Biochemist: The target is a YbgC/FadM family acyl-CoA thioesterase from an Acetobacteraceae bacterium, possibly just one domain of it: MKTENFRFRIYYEDTDAGGIVYHARYLVFAERARGETLRMAGFPPKELAENRHIGFVVRQLDIRYYDPMELDDEGEVRNRMIEEKAMRVIVEQEVFNLTKNKVAAKLKVELVLIDCKTLRLCTKPPEDLRMALRSVWNGEYPPEELQKQIKENNRLAALS

The starting binder is a nanobody, numbered sequentially rather than by an antibody scheme: QVQLVESGGGLVQAGGSLRLSCTASGRTGSIFIAAWFRQAPGKEREFLATVIGDKGKTYYMDSVKGRFTISRDKGKNTVYLQMDSLKPEDTAVYYCTATLDGNLSRFYWGQGTQVTVSS

Predicted starting complex, target first:
Amino acid sequence: MKTENFRFRIYYEDTDAGGIVYHARYLVFAERARGETLRMAGFPPKELAENRHIGFVVRQLDIRYYDPMELDDEGEVRNRMIEEKAMRVIVEQEVFNLTKNKVAAKLKVELVLIDCKTLRLCTKPPEDLRMALRSVWNGEYPPEELQKQIKENNRLAALS
Amino acid sequence: QVQLVESGGGLVQAGGSLRLSCTASGRTGSIFIAAWFRQAPGKEREFLATVIGDKGKTYYMDSVKGRFTISRDKGKNTVYLQMDSLKPEDTAVYYCTATLDGNLSRFYWGQGTQVTVSS
């Protein structure tokens, strides 16, 4: 079952005095898209941090700007995982202008997993999290059996 | 622009107490995860304690457990570190760090407050 990309619209608060989207807003759209990826995997970000004690932190972000977006433009963020190791994930993100059919920005984001109890690297990420993220960052929901396992594991984590 | 501001540091005699405060200000969401670190001269920055989530669950390093207490005042968007039974080896610059609702992938850092414990 395929996931859908995060979609958004440009409002006044996103624009600068020049009438185009302020460059830092693209980082916000990209971050929201990554948060929706966690939600689709079965790990709402606040619950992941509070119950599983796992957070994702951006270690490095590279962004390149192409065609600026403007007021009322509609866009989407397209995600692709390009590297995964136990504690580190590299995600490529494209902010695409659906209204103008043009690329607005491209990002390469290095995320590290942290243990929220100590704020150190998470050395033993749960296998259900790893498997689910692999699916959603490649555009597919986790298999149904994994979704059931994630639900049960989340329920047990919230109780402890 | 989000800013974390620490306060409450100073000079105190061994066995004494201090309460550090860390307030998030600016156009910001609520503090969600917060932690205290310290750095003594010539040493690496050391994690001390954290408070996590809306329920405020806390965790402490063994070196400060029982002496230090982290807490949060949701209404003031402020995190505290109550430090009791202070020792000269607690002398350091103390830093707070926090994530905010709306941006859980970024930790903001304060500039630090000096704590000096005399023998």

Where do they meet?

Structural biologist: The site spans the target's helical Glu31, Pro45, Lys46 and Glu50, strand residues Phe56 to Val58 and Ile114, and loop residues including His53 and Cys116 to Leu119. All three of the nanobody's CDR loops and part of its framework contribute. Every structure and binding change here is a computed prediction, with nothing measured at the bench.

Biochemist: Take that nanobody as the baseline. What happens with leucine in place of its Ser105?

Structural biologist: Predicted affinity falls sharply. Ser105, in CDR3, hydrogen-bonds to the target's Glu31 and pairs backbone to backbone with its Val58. Leucine is bulkier and has no hydroxyl to offer the carboxylate, which may be why the model finds no reliable binding pose.

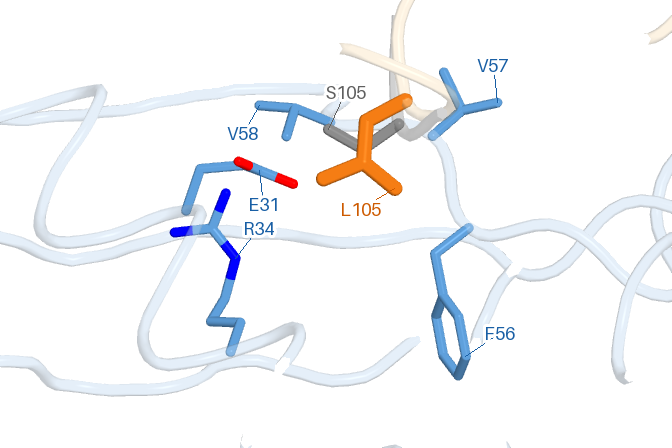
Leucine in place of Ser105 near Glu31 and Val58, with the old side chain gray, the new one orange and target residues blue. Only one of the repeated predictions is pictured each time, with dashes for its possible hydrogen bonds; only those that persist from model to model count as bonds in the text.

Biochemist: And proline in place of Ser105?

Structural biologist: That mutant is much less likely to bind, by the model. Proline keeps the backbone bond to Val58 but only rests against Glu31. The nanobody shifts, losing contacts that include the salt bridge from its Asp101 to the target's Lys46. The rigid ring may reshape the loop as well as removing the hydroxyl.

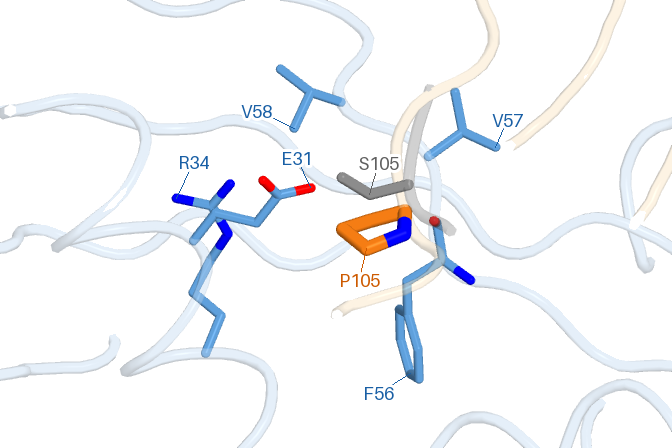
Proline in place of Ser105, with target residues Glu31, Phe56 and Val58.

Biochemist: What about phenylalanine in place of Thr97?

Structural biologist: There is a large fall in predicted affinity. Thr97, at the base of CDR3, only grazes the target's Leu119, and the mutant has no dependable pose. Nanobody Ala35, Phe37 and Phe107 already surround that leucine, so another ring may overcrowd it.

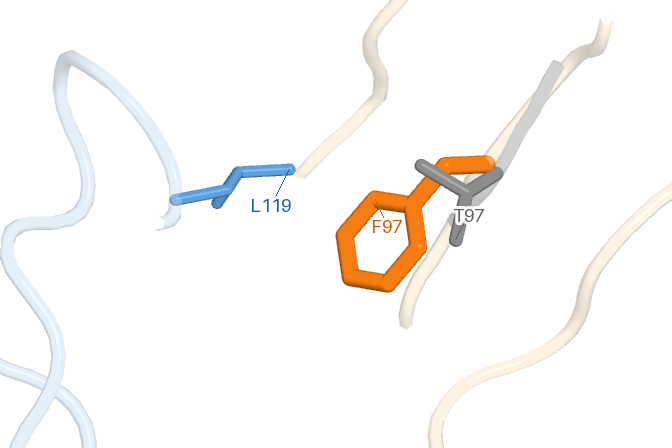
Phenylalanine in place of Thr97, overlaid on the baseline pose beside target Leu119.

Biochemist: How does alanine in place of Ser105 do?

Structural biologist: Predicted affinity falls, though less than with leucine or proline. The hydrogen bonds to Glu31 and Val58 give way to faint contact with Glu31 and Phe56 to Val58. Alanine is essentially serine without its hydroxyl, so being small seems insufficient here.

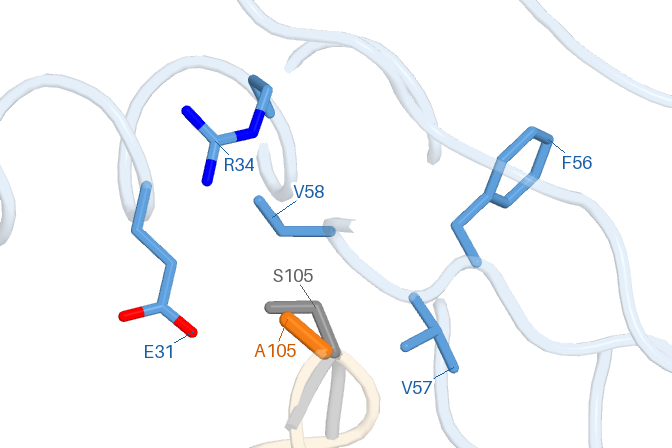
Alanine in place of Ser105, with target residues Glu31 and Phe56 to Val58.

Biochemist: In CDR2, what does leucine in place of Gly53 do?

Structural biologist: By the model, binding becomes far less likely. Gly53 just brushes the target's Glu50, and with leucine no trustworthy pose emerges. The loop may need glycine's backbone freedom, or lack room for a side chain.

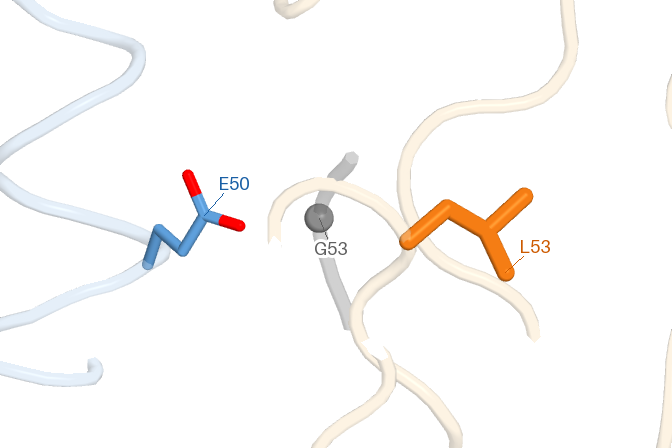
Leucine in place of Gly53, overlaid on the baseline pose near target Glu50.

Biochemist: And tyrosine in place of Asp101?

Structural biologist: Predicted affinity drops steeply. Asp101, in CDR3, forms the salt bridge with the target's Lys46, and the mutant cannot be placed with confidence. A large neutral ring is probably a poor substitute for the charge that complements that lysine.

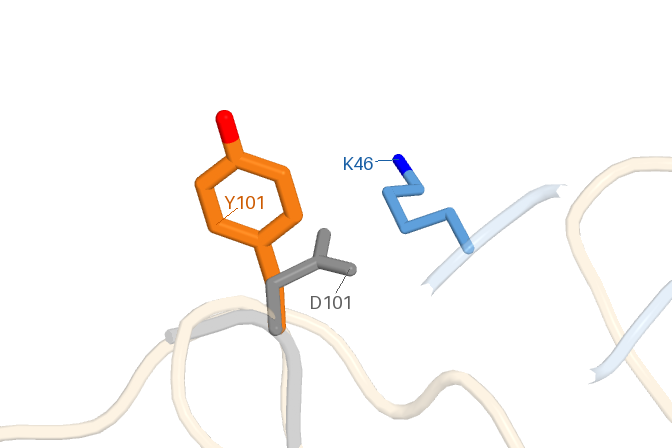
Tyrosine in place of Asp101, overlaid on the baseline pose near target Lys46.

Biochemist: What about arginine in place of Gly53?

Structural biologist: The model makes this mutant much less likely to bind. Arginine could in principle turn the light touch on Glu50 into a salt bridge, but no convincing pose appears. With leucine faring similarly, the trouble is probably losing glycine, whatever the replacement's charge.

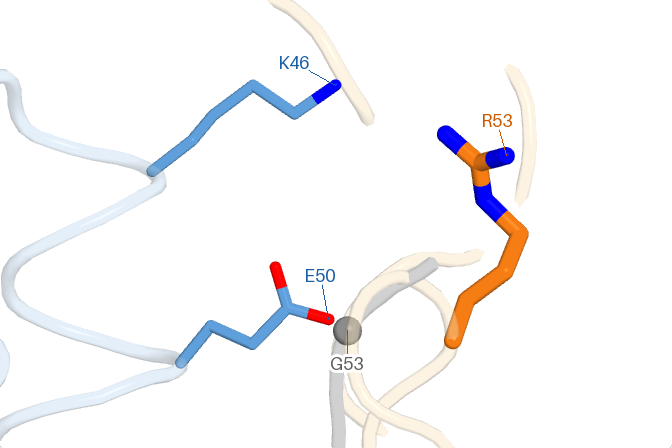
Arginine in place of Gly53, overlaid on the baseline pose near target Lys46 and Glu50.

Biochemist: Suppose we have histidine in place of Phe32 and glycine in place of Ser105.

Structural biologist: Predicted affinity falls a long way. Phe32, in CDR1, lies against the target's Lys46, and histidine is smaller and more polar. Glycine removes the hydroxyl that meets Glu31 and may loosen CDR3. The pose becomes uncertain, and either mutation could be responsible.

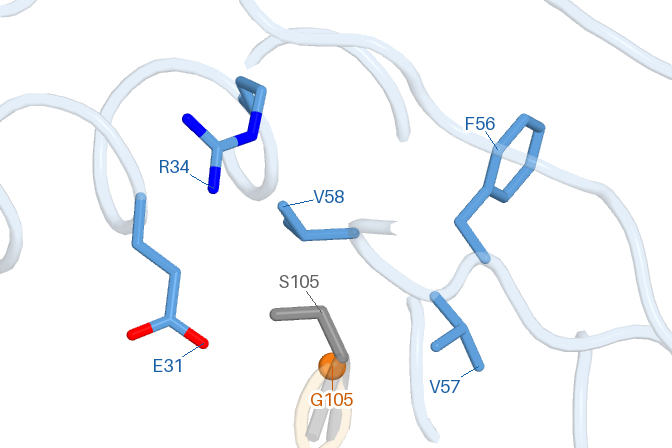
Glycine in place of Ser105, overlaid on the baseline pose near target Glu31 and Val58.

Biochemist: And glutamate in place of Asp101, with threonine in place of Ser105?

Structural biologist: Predicted affinity rises, and this mutant becomes the baseline. Glu101 keeps the salt bridge to Lys46 with a longer side chain. Thr105 keeps the bonds to Glu31 and Val58 and adds packing against the target's Phe56, plausibly through its extra methyl group. Nanobody Phe47 loses contact with target Lys117. Both mutations preserve the original chemistry, but neither can be credited separately.

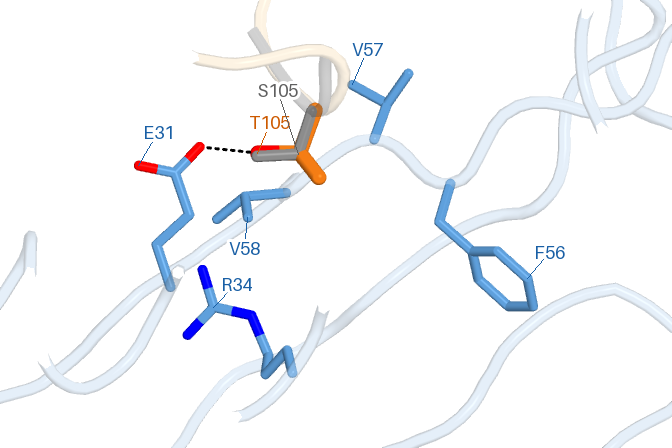
Threonine in place of Ser105, with target residues Glu31, Phe56 and Val58.

Biochemist: On that baseline, what does leucine in place of Phe32 do?

Structural biologist: The mutant is far less likely to bind, by the model. Phe32's contact with Lys46 gives way to an unreliable pose. Leucine is still hydrophobic, so the broad aromatic face may be what matters, since it can lie along a lysine's chain and attract its charge.

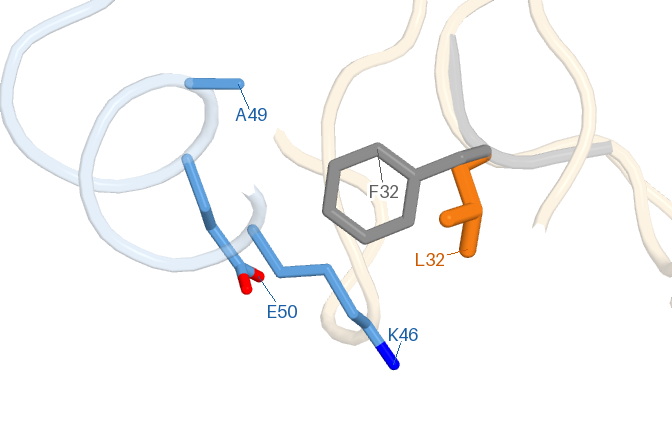
Leucine in place of Phe32, overlaid on the baseline pose near target Lys46, Ala49 and Glu50.

Biochemist: What about methionine in place of Lys57, plus glycine in place of Tyr59?

Structural biologist: Together they bring a large fall in predicted affinity. In CDR2, Lys57 hydrogen-bonds to the backbone of target Ser160, while Tyr59 hydrogen-bonds to His53 and leans on Lys117. Neither replacement side chain can make those bonds, and glycine also removes the ring. No firm pose remains, and I can't apportion the loss.

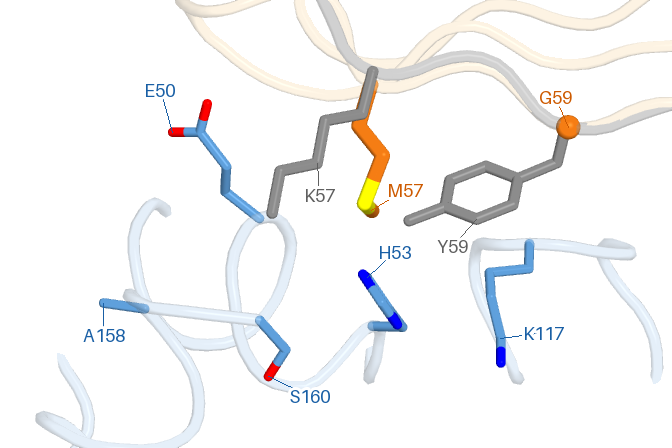
Methionine in place of Lys57 and glycine in place of Tyr59, overlaid on the baseline pose near target His53, Lys117 and Ser160.

Biochemist: And asparagine in place of Gly102?

Structural biologist: By the model, this one is more likely to bind, so it joins Glu101 and Thr105 in the baseline. Both glycine and asparagine at this CDR3 position only skim the target's Glu31, so the contacts don't explain the gain. Asparagine might steady the loop, but that is a guess.

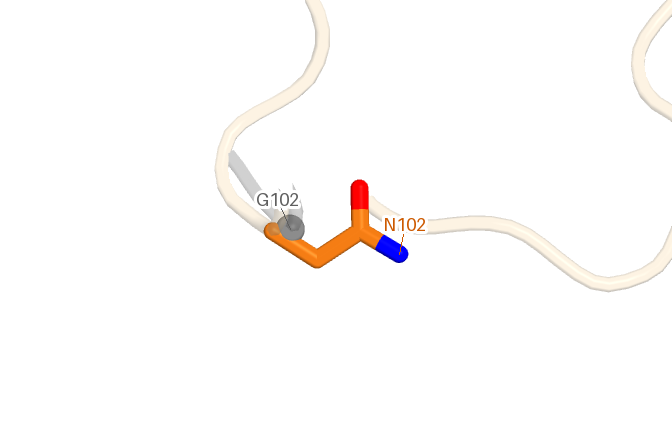
Asparagine in place of Gly102, with no target residue close enough to be drawn.

Biochemist: How does tyrosine in place of Ile52 fare?

Structural biologist: Predicted affinity falls markedly. Ile52, in CDR2, sits against the target's Cys116 and Lys117. Tyrosine keeps both, reaches Ala49 and hydrogen-bonds to His53. Neighbors gain contacts too, but nanobody Ile33 leaves Cys116 and Lys55 loses its bond to the backbone of target Ala158. The larger ring may disturb the fit, though the contacts alone don't account for so big a fall.

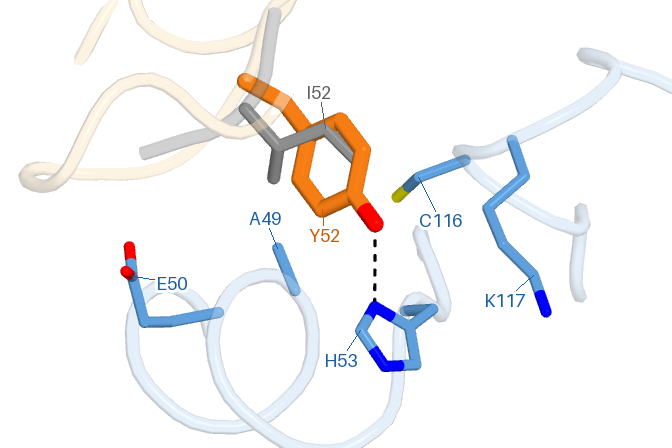
Tyrosine in place of Ile52, with target residues Ala49, His53, Cys116 and Lys117.

Biochemist: What about glycine in place of Ile52, with tryptophan in place of Phe107?

Structural biologist: Binding is much less likely, by the model, and the pose is unresolved. Glycine removes the side chain covering Cys116 and Lys117. Phe107, in CDR3, fills a hydrophobic patch made of the target's Val57, Ile114 and Leu119, where tryptophan may be too large. Either or both could matter.

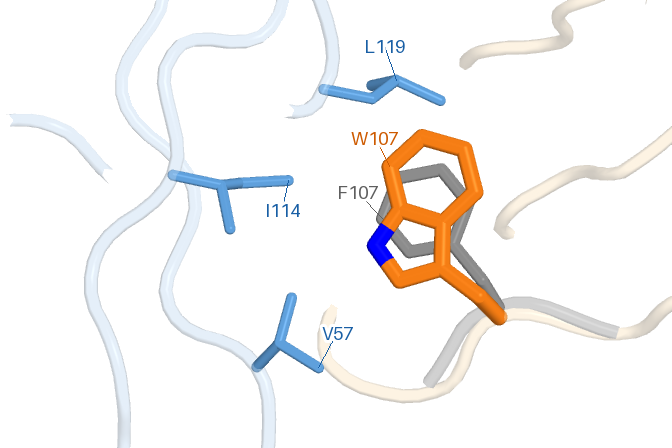
Tryptophan in place of Phe107, overlaid on the baseline pose near target Val57, Ile114 and Leu119.

Biochemist: And tyrosine in place of Gly53, with glutamate in place of Leu104?

Structural biologist: Predicted affinity drops heavily, with no credible pose. Leu104, in CDR3, nestles against the target's Pro45 and Lys46, and glutamate trades that nonpolar surface for a charge. But the other replacements of Gly53, beside Glu50, are very costly alone, so tyrosine could explain the whole result.

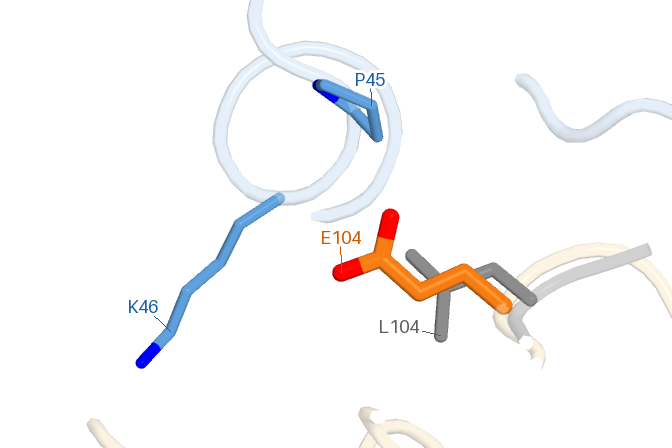
Glutamate in place of Leu104, with target residues Pro45 and Lys46.

Biochemist: What happens with histidine in place of Asn102 and proline in place of Leu104?

Structural biologist: The model predicts a large fall in affinity. Pro104 still meets Pro45 and Lys46, while His102 loses even the faint touch on Glu31. The nanobody shifts, Glu101 loses its salt bridge, and Thr105 parts from Phe56 and Val58. A distorted CDR3 would fit, though the two mutations can't be separated.

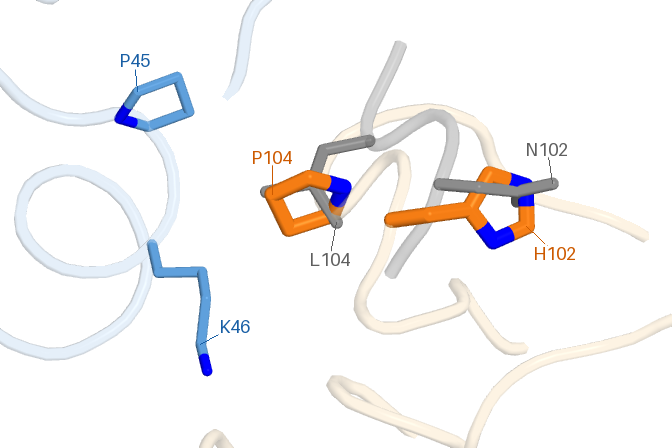
Histidine in place of Asn102 and proline in place of Leu104, with target residues Pro45 and Lys46.

Biochemist: Which design comes out best overall?

Structural biologist: The baseline carrying Glu101, Asn102 and Thr105. Its predicted affinity is far above the starting nanobody's, and its interface is modelled with confidence. Its sequence is: QVQLVESGGGLVQAGGSLRLSCTASGRTGSIFIAAWFRQAPGKEREFLATVIGDKGKTYYMDSVKGRFTISRDKGKNTVYLQMDSLKPEDTAVYYCTATLENNLTRFYWGQGTQVTVSS

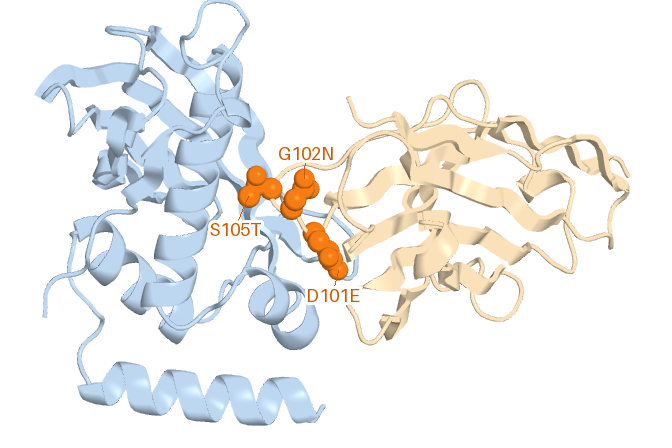
The final complex, with the target pale blue, the nanobody pale orange and the side chains that differ from the start as orange spheres.

Biochemist: So what does this target want from a binder?

Structural biologist: The predictions favor surrounding the target's Lys46 with an acid at nanobody position 101, phenylalanine at 32 and, less certainly, leucine at 104. At 105 they favor a small hydroxyl-bearing residue whose backbone pairs with Val58. Threonine there also reaches Phe56, although its bond to Glu31 is absent from the final model, so that bond may not be the whole explanation. Asparagine is preferred to glycine at 102, for unclear reasons.

Nanobody Ile52 and Phe107 cover the target's Cys116 to Lys117 stretch and hydrophobic patch, while Lys57 and Tyr59 supply hydrogen bonds, though the evidence for all but Ile52 comes only from paired mutations. The predictions argue against replacing Gly53, putting aromatic rings at 52, 97 or 101, or introducing proline at 105 and possibly 104. They favor modest changes in CDR3 that keep its existing chemistry over extra bulk, even bulk that adds contacts.